Researcher: A tryptophan on a strand, beside a short loop, marks this site on the PLAT domain-containing protein from Flavobacteriales. The binder is a helical miniprotein of 66 residues.

Target sequence: MKEELKGPEVKDVYVAVVQEAGENDVMVYNVYVINDSEDILEQVLVTSKGYATSENTGEKIETTTLRKDLGGLIPYSAQKIEPIMEDVMALNNEYWVSFWIGNKMYDKKFIFLSESIKEENFVTVPVLALKGVMVG

Starting binder: NLSEEELDAKFKEYAYAIYYHRFFGDAEEARKIYEEGLKEYKDPDFRENLKEAYEDILEFIKRLNQ

Structure prediction before any mutation:
């Protein structure tokens, strides 16, 4: 099974860490799923986990795994997964997103490497028109 | 005697519910929904699609837990 063995490709769906103004103009960071496609994404389910391995000790660090139901995501829209704190941004942050388009299930893993979430890597994130780091 | 559109809607109803419950750790409810779908609908294509979806969901959950 040639094409079936490769599995469904996920296109035009991203995960982004964006910088936004919070209360009292304090800047905060939030993580979003972005649907930059023409498709309706149904039953969007997300896991997130932060992890690192200390190069000095070899000790592994992991956060608790978050599981979240974002519901449906219409074309050209975005939905917040969670806020993210600077301590957590310093880790590798893995987001596994799954959803349905009609009768087909799709999933993709998105990873922010520990050194990647910084202002020099900021772009204008599609749909949201906010500054942040985007993967996918 | 259901139309193709009605069967498609029922497939989504069952597959999405199985997927939701399995994702949130309710494996018994997911299995129950799957078995009810196979019992309720005898259309060969529906049953094959639901079995494939159930297997795909289980494999996805297995990958998440690794």
């Amino acid at each position: 099974m040639k094409e079936e063995l490769k599995g469904p490709e996920v296109k035009d769906v991203y995960v982004a860490v964006v910088q936004e103004a919070g209360e009292n103009d304090v800047m905060v960071y939030n993580v979003y799923v972005i649907n930059d496609s023409e498709d309706i994404l149904e039953q969007v389910l997300v896991t997130s986990k932060g992890y690192a391995t200390s190069e000095n000790t070899g000790e592994k660090i992991e956060t608790t795994t978050l599981r979240k139901d974002l519901g449906g995501l219409i074309p050209y829209s975005a939905q917040k997964i969670e806020p993210i704190m600077e301590d957590v941004m310093a880790l590798n942050n893995e987001y596994w997103v799954s959803f349905w388009i009609g009768n087909k299930m799709y999933d993709k893993k998105f990873i922010f490497l520990s050194e990647s979430i910084k202002e020099e890597n900021f772009v204008t994130v599609p749909v949201l028109a906010l500054k942040g780091v985007m993967v996918g | 005697n259901l139309s193709e559109e009605e069967l498609d809607a029922k497939f989504k109803e069952y597959a999405y519910a199985i997927y939701y419950h399995r994702f949130f750790g309710d494996a018994e409810e997911a299995r129950k929904i799957y078995e009810e779908g196979l019992k309720e609908y005898k259309d060969p294509d529906f049953r094959e699609n639901l079995k494939e979806a159930y297997e795909d969901i289980l494999e996805f959950i297995k990958r998440l837990n690794q």

How do they meet?

Modeller: All structures and outcomes here are computed, not measured, and may be mistaken. That tryptophan is the target's Trp100, contacted by Phe11, Ala15, Tyr16 and Tyr19 from the binder's first helix and Ile57 from its third. Each mutant is compared with the baseline, the best design so far.

Researcher: What does asparagine in place of Phe24 do, in the binder's first helix?

Modeller: It comes out behind in the prediction. The ring lies against the target's Leu45, Arg67 and Asp69, whereas asparagine finds no lasting partner. Binder Phe23 also loses target Val46 and Thr47, and binder Asn65 its hydrogen bond to target Arg67, so the ring may help seat its neighbours.

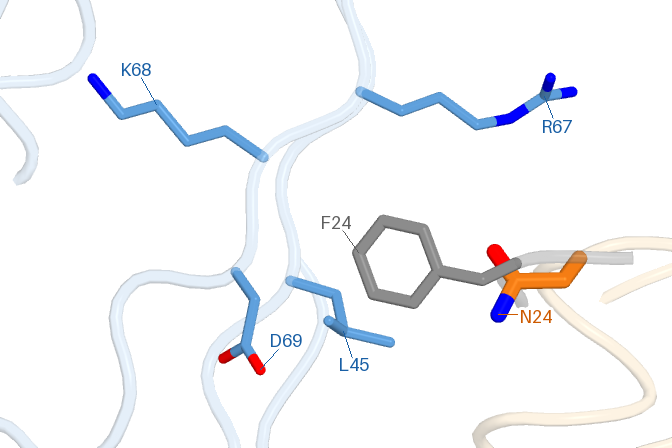
Asparagine (orange) in place of binder Phe24 (gray), with target Leu45, Arg67, Lys68 and Asp69 in blue. Throughout, dashed lines are the polar contacts of just the one model drawn; the text counts only contacts that most of the models share.

Researcher: And tyrosine in place of Phe60, in the third helix?

Modeller: Predicted affinity decreases. Phenylalanine covers the target's Trp96, Ser98, Met105 and Asp107, but tyrosine keeps only Met105. Binder Asp8 loses its hydrogen bond to target Asn103, and target Gln43 trades binder Tyr19 for Tyr20. The added hydroxyl seems hard to accommodate.

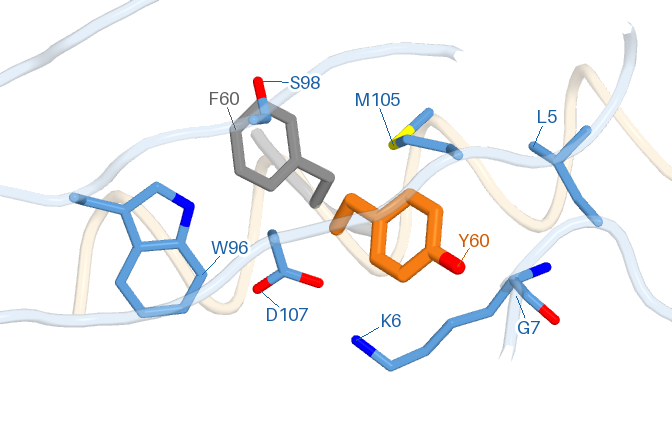
Tyrosine in place of binder Phe60, with target residues including Trp96, Ser98, Met105 and Asp107.

Researcher: What about glycine in place of Asp56, on the same helix?

Modeller: This mutant is a poorer predicted binder. Aspartate only grazes target Met105, and glycine makes no persistent contact. Binder Lys12 gains a salt bridge to target Glu42, but binder Tyr19 loses hydrogen bonds to the target backbone at Gln43 and Ser98. Glycine's flexibility may loosen the helix and shift the fit.

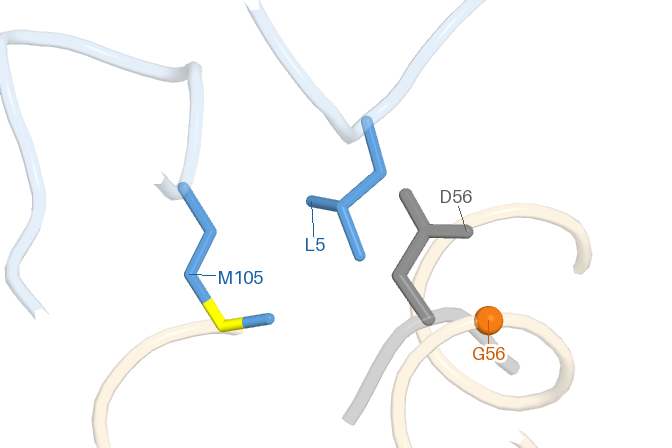
Glycine in place of binder Asp56, with target Leu5 and Met105.

Researcher: How does asparagine in place of Phe23 fare, in the first helix?

Modeller: It falls far behind in the prediction. Phenylalanine rests on the target's Leu45, Val46, Thr47 and Arg67, and its backbone hydrogen bonds to that arginine. The mutant cannot be placed reliably, so its contacts are unknown. A small polar amide probably cannot replace the ring on this largely nonpolar patch.

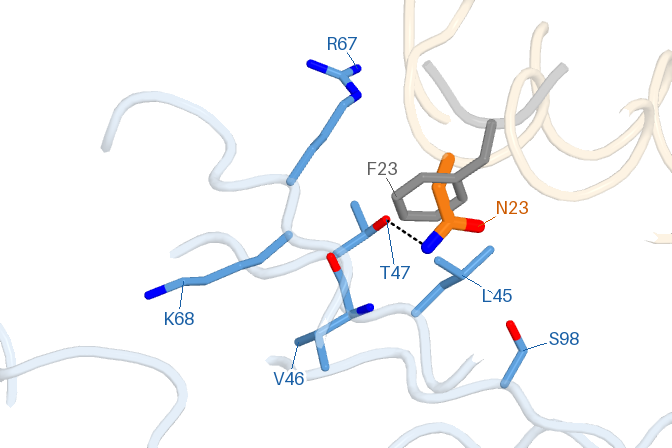
Asparagine in place of binder Phe23, with target residues including Leu45, Val46, Thr47 and Arg67.

Researcher: And next door, glutamate in place of Arg22?

Modeller: Predicted affinity increases, and the swap joins the baseline. Neither side chain holds a contact with the target, so the interface does not explain the gain. Reversing the charge might affect the binder's own stability or longer-range electrostatics.

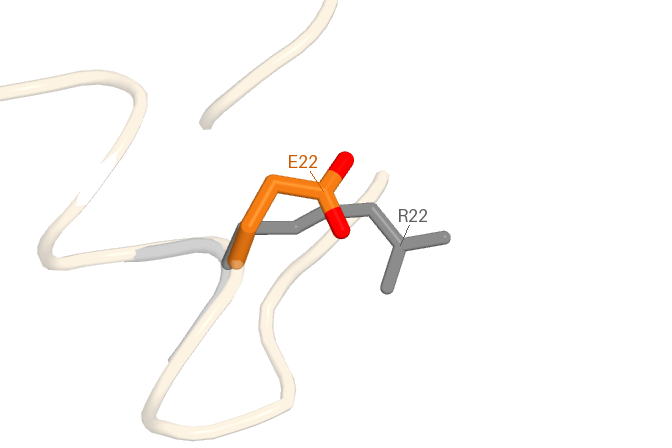
Glutamate in place of binder Arg22, with no target residue near enough to show.

Researcher: What happens with phenylalanine in place of Asp56?

Modeller: The swap is predicted to be deleterious. Where aspartate skims target Met105, the ring engages it along with target Leu5 and Lys6. Other contacts appear too, including binder Phe11 with target Leu5, but binder Tyr16 and Tyr19 lose contacts with target Gln43. New contacts at the edge may come at the expense of the central fit.

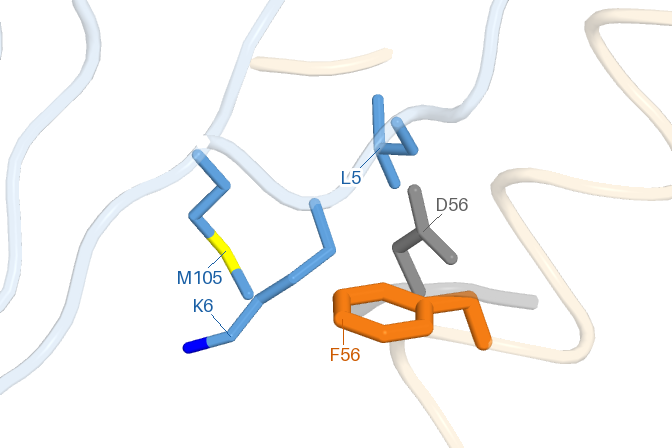
Phenylalanine in place of binder Asp56, with target Leu5, Lys6 and Met105.

Researcher: What about histidine in place of Tyr19, in the first helix?

Modeller: This is a better predicted binder and becomes the baseline, keeping Glu22. Tyrosine hydrogen bonds to the target backbone at Gln43, Ser98 and Phe99, and to the Ser98 side chain. Histidine bonds to the side chains of target Gln43, Ser98 and Trp100, while still nestling against Leu45, Ser98, Trp100 and Met105. Its smaller ring, able to donate and accept hydrogen bonds, appears to suit this partly polar spot.

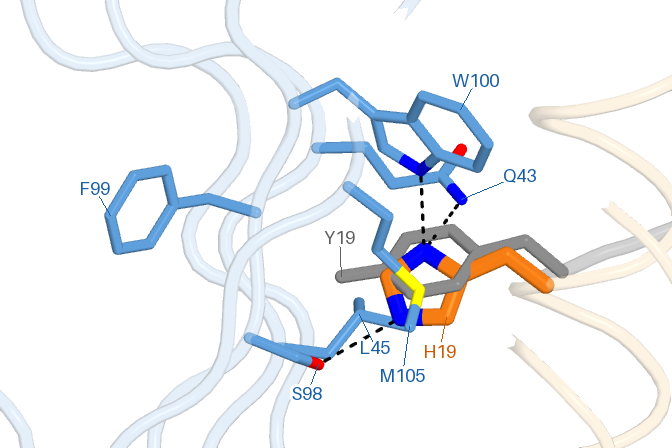
Histidine in place of binder Tyr19, with target Gln43, Leu45, Ser98, Phe99, Trp100 and Met105.

Researcher: And serine in place of Lys12, earlier in that helix?

Modeller: It is predicted to be neutral, so lysine stays. Lysine leans on the target loop at Gly102 and Asn103. Serine hydrogen bonds to that asparagine, while binder Tyr16 loses its bond to target Glu42. The changes may offset each other.

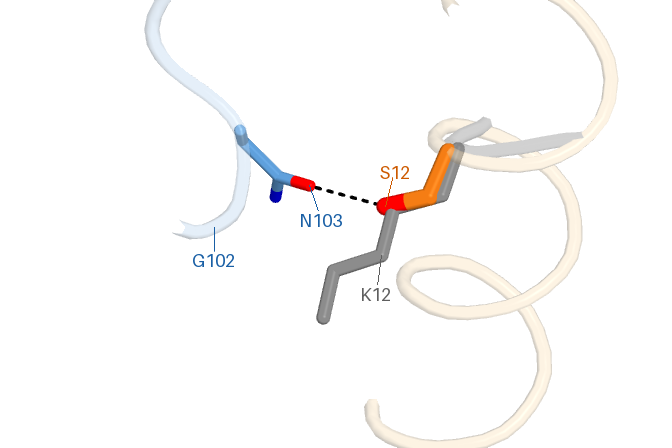
Serine in place of binder Lys12, with target Gly102 and Asn103.

Researcher: What does aspartate in place of Glu36 do, in the second helix?

Modeller: Predicted affinity is about the same, and the baseline stands. The swap keeps the charge, and neither residue engages the target in a lasting way.

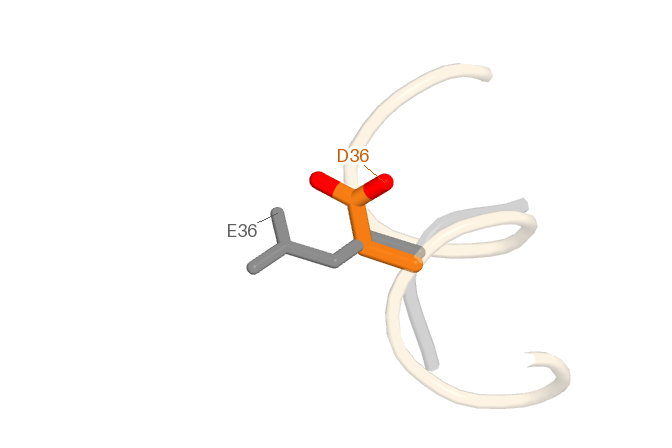
Aspartate in place of binder Glu36, with no target residue near enough to show.

Researcher: How about leucine in place of His19?

Modeller: Predicted affinity decreases sharply. Leucine still meets the target's Leu45, Trp100 and Met105, but cannot make histidine's hydrogen bonds to Gln43, Ser98 and Trp100. Binder Ile57 also parts from target Met105. Tyrosine and histidine both offer a ring with polar atoms, which suggests that nonpolar bulk alone is insufficient here.

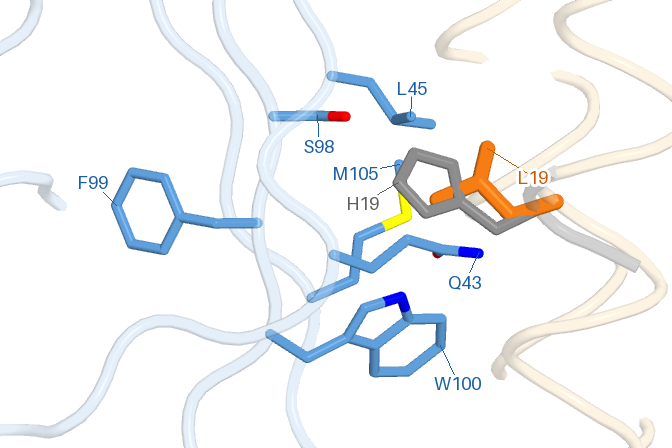
Leucine in place of binder His19, with target Gln43, Leu45, Ser98, Phe99, Trp100 and Met105.

Researcher: And valine in place of Leu64, in the third helix?

Modeller: It comes out about level in the prediction, and leucine is retained. Both touch the target's Thr47 and Trp96, so the shorter nonpolar side chain seems to do the same job.

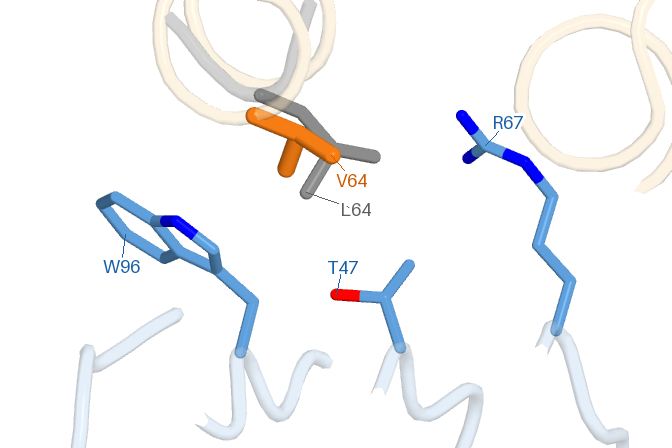
Valine in place of binder Leu64, with target Thr47, Arg67 and Trp96.

Researcher: What about threonine in place of Lys12?

Modeller: This swap is predicted to be neutral and is not kept. Threonine merely brushes target Gly102 and Asn103, suggesting that lysine's closer contact with them contributes little.

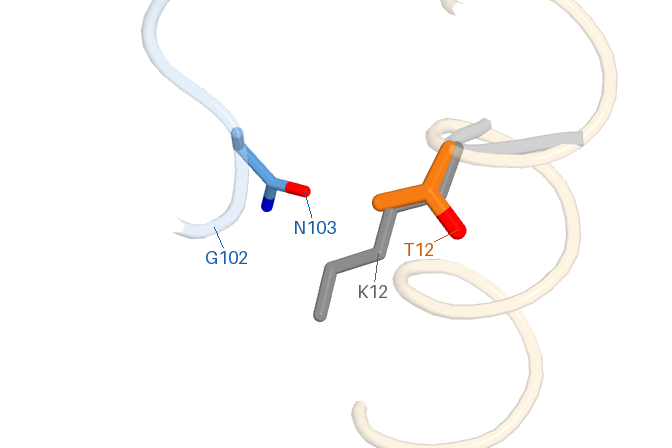
Threonine in place of binder Lys12, with target Gly102 and Asn103.

Researcher: And lysine in place of Asp56?

Modeller: Predicted affinity hardly moves, so aspartate stays. Both make only glancing contact with target Met105. Taken with glycine and phenylalanine, this suggests that charge matters less here than supporting the helix without intruding on the interface.

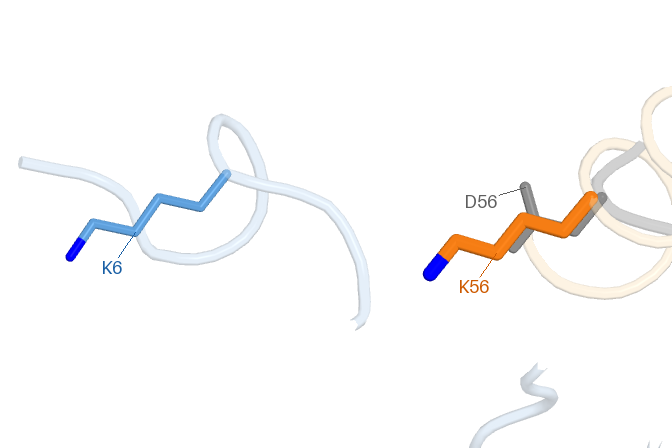
Lysine in place of binder Asp56, with target Lys6.

Researcher: How does tryptophan in place of Phe23 fare?

Modeller: It is a far poorer predicted binder. Tryptophan keeps the target's Leu45, Val46 and Thr47 and the backbone hydrogen bond to Arg67, but stops resting against that arginine and reaches target Trp96 and Ser98. The contacts alone do not explain so large a drop. Together with asparagine, the result points to a need for phenylalanine's particular size and shape.

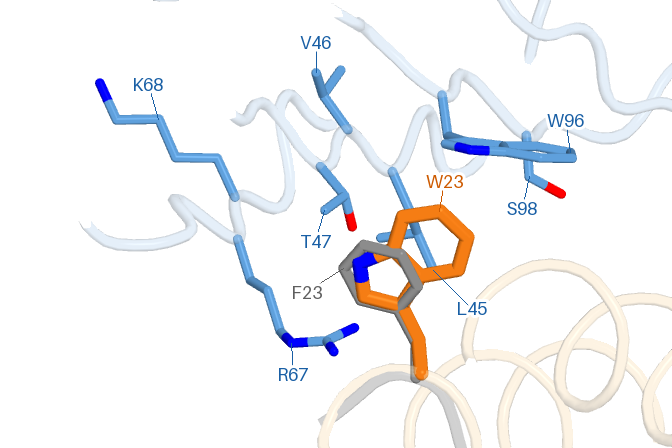
Tryptophan in place of binder Phe23, with target residues including Leu45, Val46, Thr47, Arg67, Trp96 and Ser98.

Researcher: What happens with histidine in place of Phe60?

Modeller: The mutant comes out behind in the prediction. Histidine keeps the target's Trp96, Ser98, Met105 and Asp107 and adds hydrogen bonds to the serine and aspartate, while binder Phe24 loses target Lys68. Those bonds may not repay the cost of taking a polar ring out of water. As with tyrosine, extra polarity seems unwelcome.

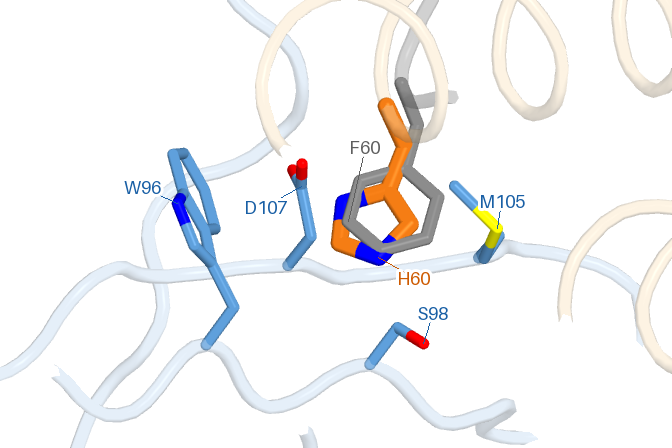
Histidine in place of binder Phe60, with target Trp96, Ser98, Met105 and Asp107.

Researcher: And glutamine in place of Lys12?

Modeller: It is a comparable predicted binder, leaving the baseline as it is. Like lysine, glutamine lies against target Gly102. It hydrogen bonds to target Asn103, while binder Tyr16 loses its bond to target Glu42, much the same trade as with serine.

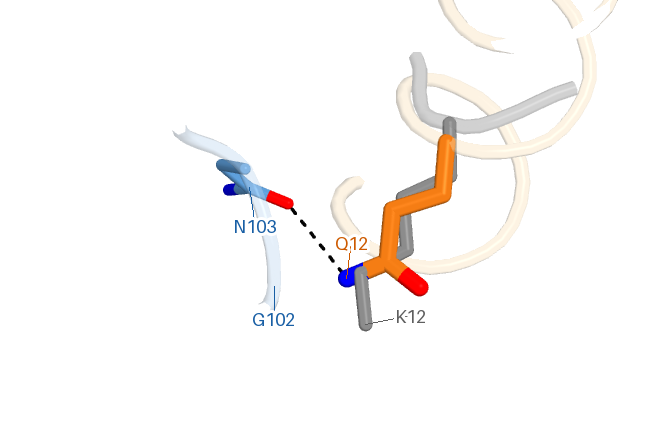
Glutamine in place of binder Lys12, with target Gly102 and Asn103.

Researcher: Which design is best overall?

Modeller: The one with glutamate in place of Arg22 and histidine in place of Tyr19. It comes out far ahead of the start in the prediction, with a confidently modelled interface.

Final binder: NLSEEELDAKFKEYAYAIHYHEFFGDAEEARKIYEEGLKEYKDPDFRENLKEAYEDILEFIKRLNQ

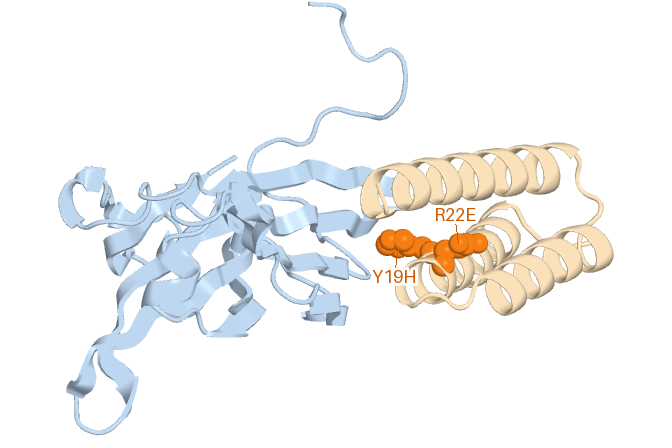
The final complex, with the target pale blue, the binder pale orange, and binder His19 and Glu22 as orange spheres.

Researcher: So what does this target want from a binder?

Modeller: The predictions favor an interface carried by the binder's first and third helices. Position 19 does best with a compact hydrogen-bonding ring facing target Gln43, Ser98 and Trp100. Phenylalanine is favored at binder position 23 over target Leu45 to Thr47, at 24 beside target Arg67 to Asp69, and at 60 against target Trp96 and Met105.

Elsewhere on the binder, 64 accepts leucine or valine, 12 tolerates several polar side chains, and 22 prefers glutamate to arginine without a direct contact. The predictions argue against leucine at 19, a small polar residue at 23 or 24, a larger ring at 23, more polar rings at 60, and glycine or phenylalanine at 56.